User: The target is a bacterial NUDIX hydrolase: MKISLEKAKQNKLFYFVVTGVIYHPKLKKCLILQRSKKEVAHPGLWGVIGGKLEWDDLKNNPITRKNFDILDWEGMVEKLILREAKEECGLEVVDPRYLNSVAYLRTDRVPTICCKFAVKRKKGRIKLAPEFDDFNWVNVQEVKKYKCIQGIAEEVGKTIRIYLPT
The starting nanobody, numbered sequentially, is: QVQLQESGGGLVQAGGSLRLSCAASRSLRKADSLNWYRQPPGMQRELVATILSNGFTDYADSVKGRFTISRDRARNTVYLQMNSLKPEDTGVYYCNAVIYYPSFYGVDDYWGQGTQVTVSS

Computed backbone of the complex, before any changes:
Amino acid sequence: MKISLEKAKQNKLFYFVVTGVIYHPKLKKCLILQRSKKEVAHPGLWGVIGGKLEWDDLKNNPITRKNFDILDWEGMVEKLILREAKEECGLEVVDPRYLNSVAYLRTDRVPTICCKFAVKRKKGRIKLAPEFDDFNWVNVQEVKKYKCIQGIAEEVGKTIRIYLPT
Amino acid sequence: QVQLQESGGGLVQAGGSLRLSCAASRSLRKADSLNWYRQPPGMQRELVATILSNGFTDYADSVKGRFTISRDRARNTVYLQMNSLKPEDTGVYYCNAVIYYPSFYGVDDYWGQGTQVTVSS
């Protein structure tokens, strides 16, 4: 692995981002969102909710505890996905479950860690943010009919398995 | 989809100062970086100054110590304070915002229309 150690403490070590597959327990289906055809990158492609951990997330929330001289903000990743569900599609969600993570170098060379979650819809009606044109609730078979970001069909399947009663 | 509008350009004598402003049509809270570029006459557009989402700033060597990028989050505006101006600083100055959409692996660039800065000797 060749990363610039000279820049790690100056800029960013890694951007931390999340994506979320929202499960509807009554429909037994997952939410997919269509990126607006008016956007520049990947217009009309189907995906899920997502967000970035912001410095303001620390500044605007109380600390959870202090370990020596280090301040902890517990649950910031979980809170991030809850915030993005509300902002991007108007839904309240609960019970985040870890699906997977990926690391990558963005095309503009920003190192990134993405944590992928399943979450469960609690309430709310869909109200799409302007960057989305449409939405659908899909099961594993239905999602294959959409042109999605790579891996979304697998994530839908994993999400349904996580929340189905045994 | 984000619209950026620069203002504050004009004619100024060498050694003088100008402050450029860039107003956004909606919040830039999610922007990964906010940037000023310039295009000197007959040359390529070049990066002048950057401010990252965490507040870190960086500058082209040619303007370091003379130019300062800043932002006002409440007014949704980015500034470039230009001091000790030189004729070489003449050009069209562009505001730029970069936003990454993680769920779509999409990096979008948003550009203003530019404002002319002319530095006479």

Advisor: All structures and binding outcomes here come from a predictive model, not from measurement.

User: What happens with S to N at position 53, P to R at 102 and F to Y at 104?

Advisor: Predicted binding is reduced, and the mutant has no reliable placement. In the parent, CDR2's S53 only grazes the target, but CDR3's P102 rests on target V17, G51 and K52, and F104 nestles among target R35, L45, W46, G47, F132 and I149. Added bulk or polarity may disturb those fits.

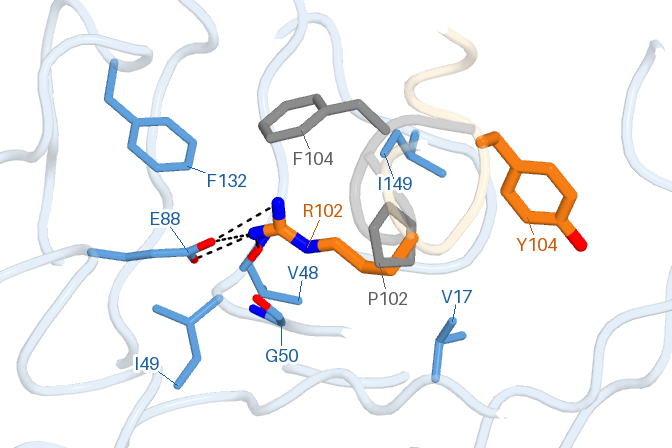
P to R at 102 and F to Y at 104 near target V17 and F132, with old side chains gray, new ones orange and target residues blue. Throughout, dashed lines are the polar contacts of just the one model drawn; a bond that most other predictions lack is treated as absent in the text.

User: And R to Y at 29 with Y to L at 105?

Advisor: Predicted binding is essentially unchanged, so the parent stays. In CDR1, Y29 trades a salt bridge to target E87 for a hydrogen bond, and removes a positive charge near target R83. In CDR3, L105 loses a backbone hydrogen bond to target H42 but still packs against target Y104 and I149, suggesting that a ring is optional there.

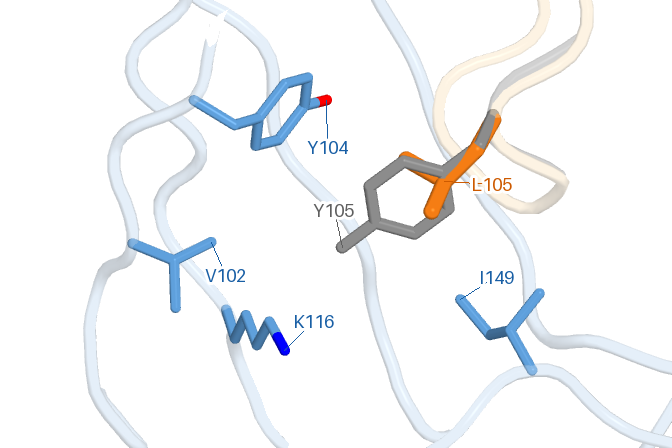
Y to L at 105, beside target Y104 and I149.

User: What about F to Q at 56, P to L at 102 and S to I at 103?

Advisor: The modelled interaction gets much weaker, with no dependable pose. CDR2's F56 has no steady contact to lose. The likelier causes are losing the rigid proline, or the S103 hydroxyl, which can hydrogen-bond to target V48's backbone as isoleucine's side chain cannot.

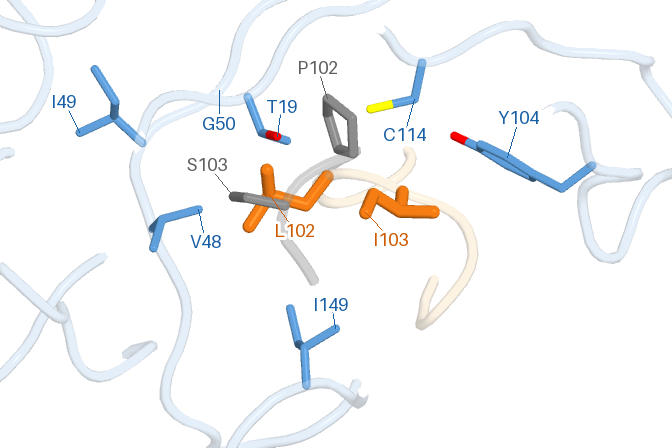
P to L at 102 and S to I at 103, near target V48 and G50.

User: Take F to I at 56 with Y to F at 100.

Advisor: The model sees little difference, and neither is kept. I56 picks up packing on target L5. CDR3's F100 gives up a hydrogen bond to target Y104, but keeps its packing on target Y104 and R106 and its backbone bond to target K52.

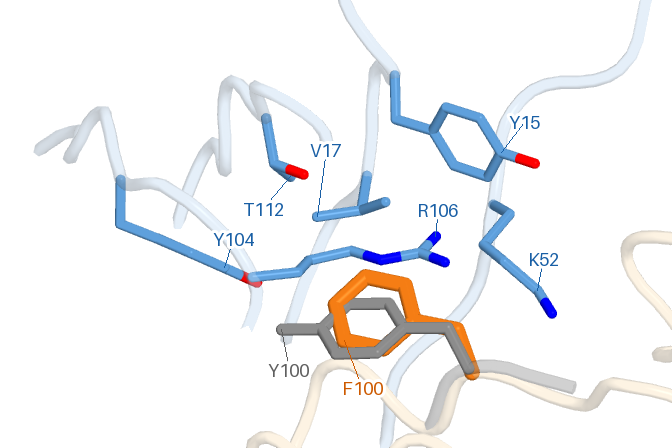
Y to F at 100, among target K52, Y104 and R106.

User: And Y to F at 100 alone?

Advisor: Predicted binding again holds level, leaving the parent in place. Only the hydrogen bond to target Y104 disappears, so the ring appears to matter more than its hydroxyl.

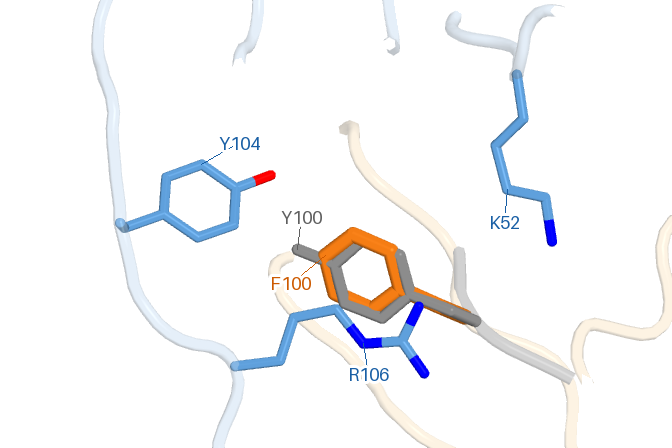
Y to F at 100, with target Y104 and R106.

User: How about N to R at 54, F to Y at 56 and P to M at 102?

Advisor: This mutant is less likely to bind, by the model, which cannot place it convincingly. Neither CDR2 residue touches the target steadily in the parent. Suspicion falls on losing P102, which may shape the loop against target V17 and G51, though this is not isolated.

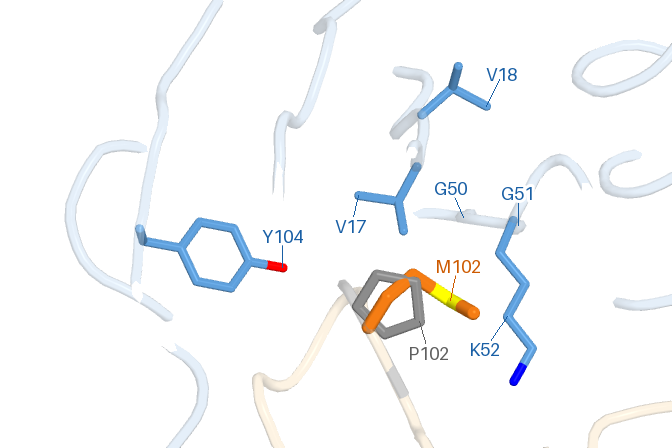
P to M at 102, near target V17, G51 and K52.

User: What does Y to Q at 101 do?

Advisor: It leaves predicted binding about the same and is not adopted. Glutamine lies against target R35 as tyrosine does, so this CDR3 position seems not to need a ring.

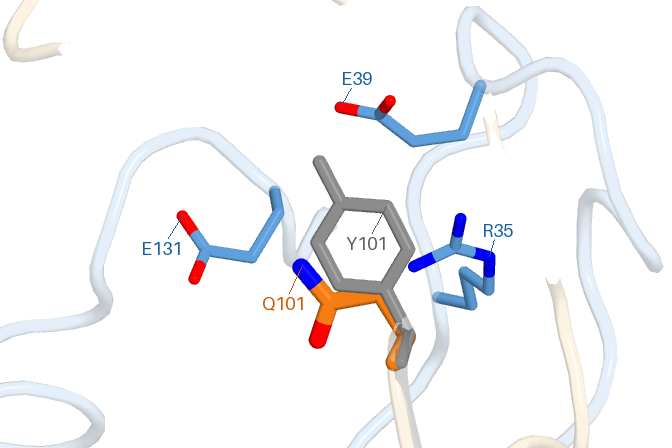
Y to Q at 101, near target R35 and E131.

User: Next is D to S at 32 with Y to F at 105.

Advisor: The pair is predicted to weaken binding sharply, and no clear pose emerges. CDR1's D32 forms salt bridges with target K52 and R106, which neutral serine cannot. Since F105 retains the ring that packs on target Y104 and I149, the lost charge is the likelier cause.

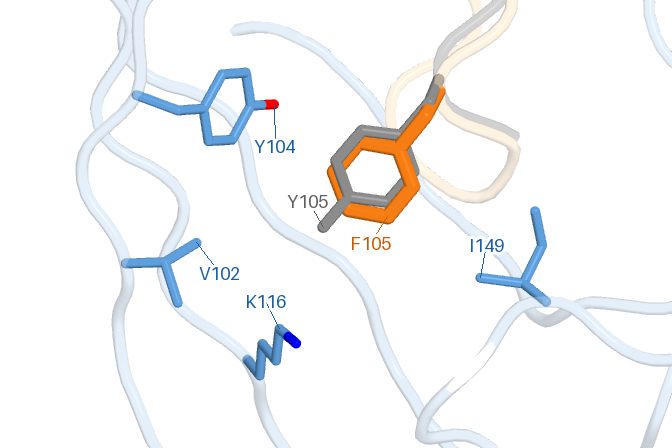
Y to F at 105, beside target Y104 and I149.

User: What about K to V at 30?

Advisor: This substitution is computed to be unfavorable, and the pose becomes uncertain. CDR1's K30 makes a salt bridge to target E84 and a backbone hydrogen bond to target K52. Short, nonpolar valine probably suits this acidic patch poorly.

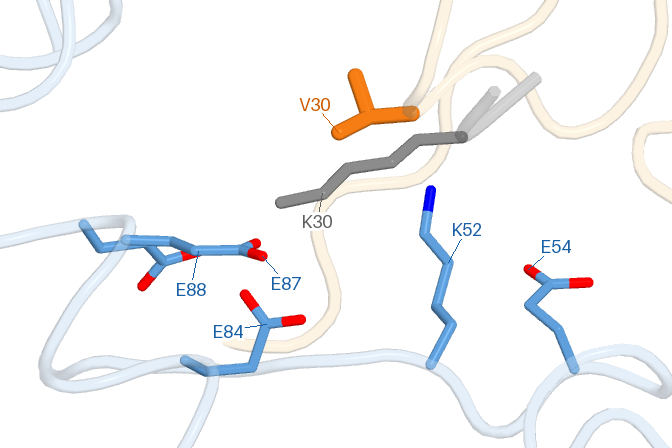
K to V at 30, near target E84, E87 and E88.

User: And G to I at 55, Y to F at 100 and G to V at 106?

Advisor: Predicted binding is improved, and this mutant becomes the parent. CDR2's I55 reaches target W55, where glycine has no steady contact. CDR3's V106 packs on target R35, A41 and H42, where glycine only brushes the last two. F100 loses its hydroxyl bond but adds packing on target Y15, K52 and T112. As F100 alone is neutral, filling space at the glycines plausibly helps, though the credit cannot be divided.

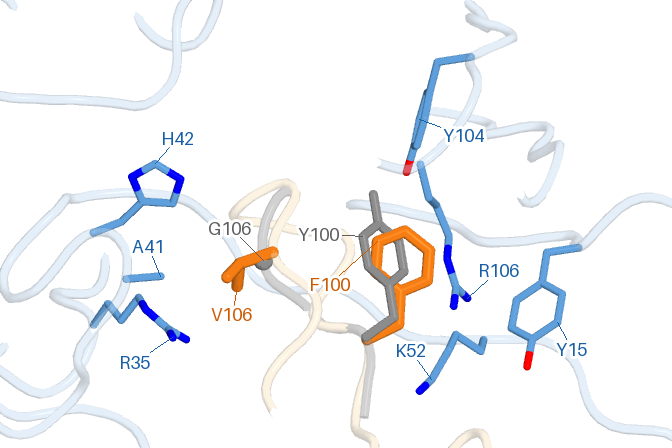
Y to F at 100 and G to V at 106, with target Y15, R35, H42 and Y104.

User: On that parent, what about Y to D at 101?

Advisor: The modelled interaction barely shifts, so Y101 stays. Aspartate replaces packing on target E131 with a salt bridge to target R35, while binder R26 loses contact with target P130. These changes may cancel out.

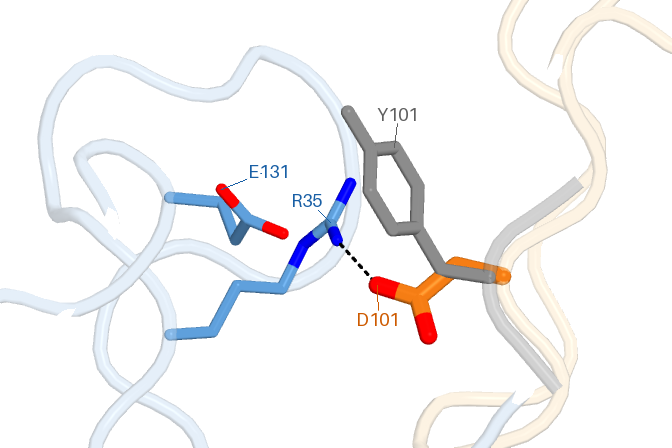
Y to D at 101, with target R35 and E131.

User: How do D to Y at 32 and F to Q at 104 fare?

Advisor: Predicted binding drops steeply, with no trustworthy pose. Tyrosine cannot reproduce D32's salt bridges to target K52 and R106, and polar glutamine is probably a poor filler for the largely hydrophobic pocket around F104. Either could be responsible.

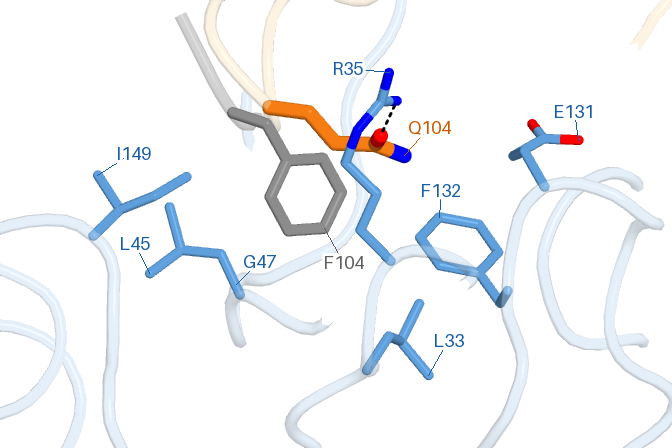
F to Q at 104, among target L45, F132 and I149.

User: What about F to W at 100 with Y to R at 101?

Advisor: Together they are predicted to strengthen binding, and both carry forward. W100 keeps the backbone bond to target K52 and packing on target Y104 and R106, though it touches fewer residues than phenylalanine. R101 turns packing on target E131 into a salt bridge, despite sitting near the positive target R35. The larger ring or the new charge pair could explain the gain.

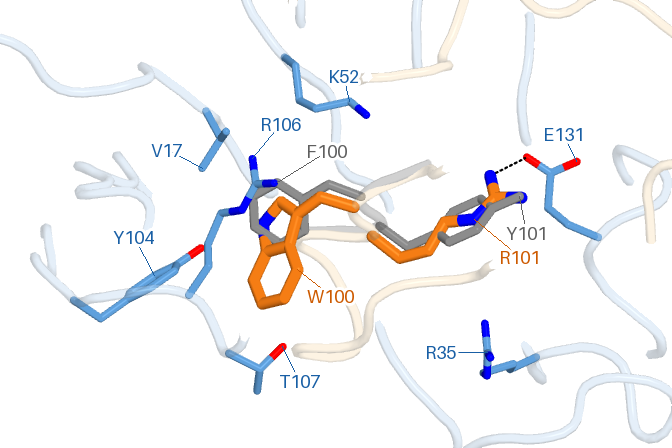
F to W at 100 and Y to R at 101, near target Y104, R106, R35 and E131.

User: And V to L at 107?

Advisor: The modelled interaction gets stronger, making this the new parent. CDR3's valine only skims target T107 and D108, whereas leucine packs against that aspartate, presumably thanks to its longer reach. Binder F56 also settles against target L5.

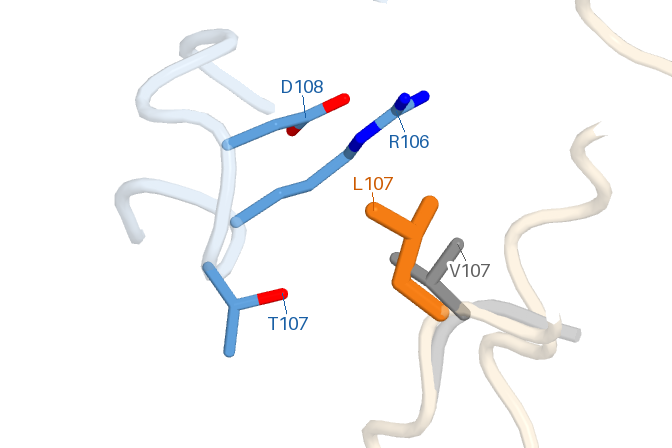
V to L at 107, beside target T107 and D108.

User: Consider K to Q at 30, D to Y at 32 and F to R at 104.

Advisor: The mutant is far less likely to bind, by the model, and lacks a settled pose. It removes K30's salt bridges, which now reach target E84, E88 and E131, along with D32's to target K52 and R106. It also puts a positive charge at a mostly nonpolar site bordered by target R35. Any of these could hurt.

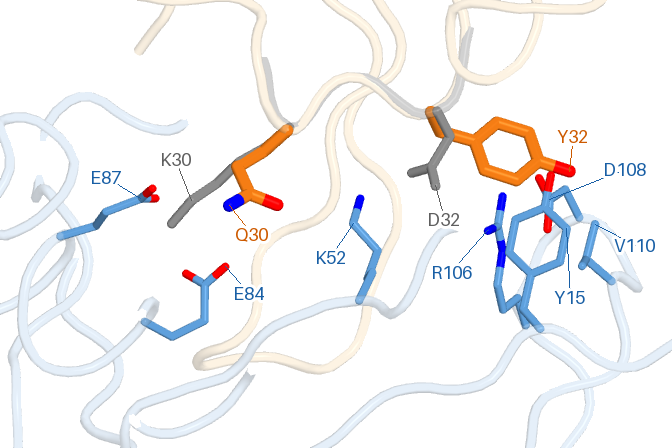
K to Q at 30 and D to Y at 32, overlaid on the parent's pose near target E84, K52 and R106.

User: What about R to E at 101, F to Y at 104 and L to I at 107?

Advisor: The combination is computed to be strongly unfavorable. E101 loses the salt bridge to target E131 and sits near like charges on target E88 and E131. Binder Y104 hydrogen-bonds to the backbone of target L33 and G47 but loses packing on target L45. I107 shifts from target D108 to R106. Binder K30's bridge to target E84 and W100's bond to target K52 also vanish. Repulsion may contribute, but aspartate at 101 is tolerated in an earlier parent, so charge alone is an uncertain explanation.

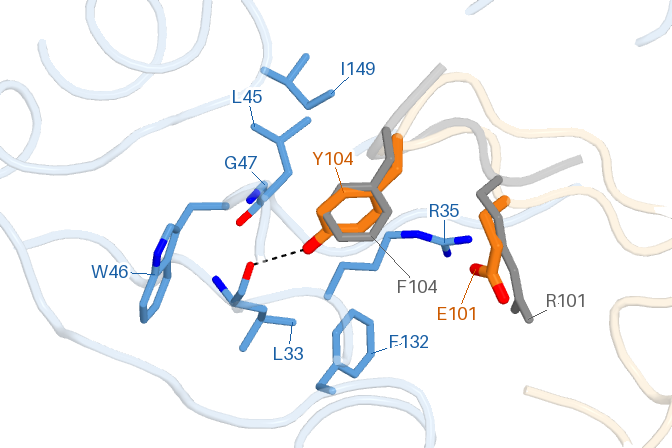
F to Y at 104 and R to E at 101, with target L33, R35 and G47.

User: Which design comes out best, and what does this target want?

Advisor: The best carries I55, W100, R101, V106 and L107: QVQLQESGGGLVQAGGSLRLSCAASRSLRKADSLNWYRQPPGMQRELVATILSNIFTDYADSVKGRFTISRDRARNTVYLQMNSLKPEDTGVYYCNAVIWRPSFYVLDDYWGQGTQVTVSS

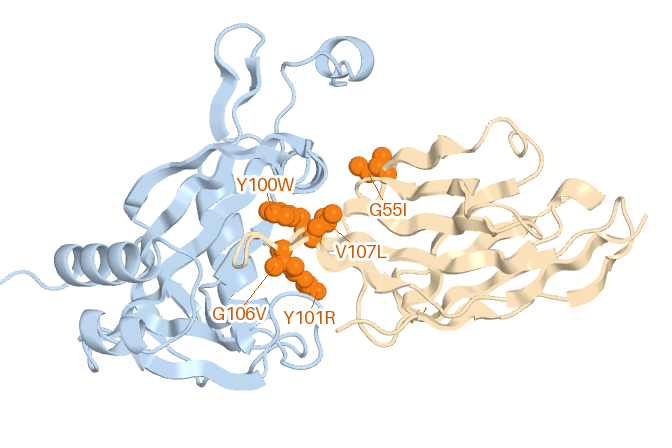
The final complex, with the target pale blue, the binder pale orange and side chains that differ from the start as orange spheres.

Its predicted binding is far better than the starting design's, with moderate confidence in the interface.

In CDR1, the predictions favor a positive K30 facing target E84, E88 and E131, and a negative D32 facing target K52 and R106. In CDR3, they favor an aromatic residue at 100 against target Y104 and R106, proline at 102, serine at 103 to bond with the target backbone, and phenylalanine at 104 among target L45, W46 and F132. Nonpolar side chains with more reach at 55, 106 and 107 accompany the predicted gains. Position 101 accepts varied residues, with arginine pairing with target E131.

The predictions argue against removing the charges at 30 and 32, or replacing 102, 103 or 104. Of these, only position 30 is changed alone, so the case for the others is less direct.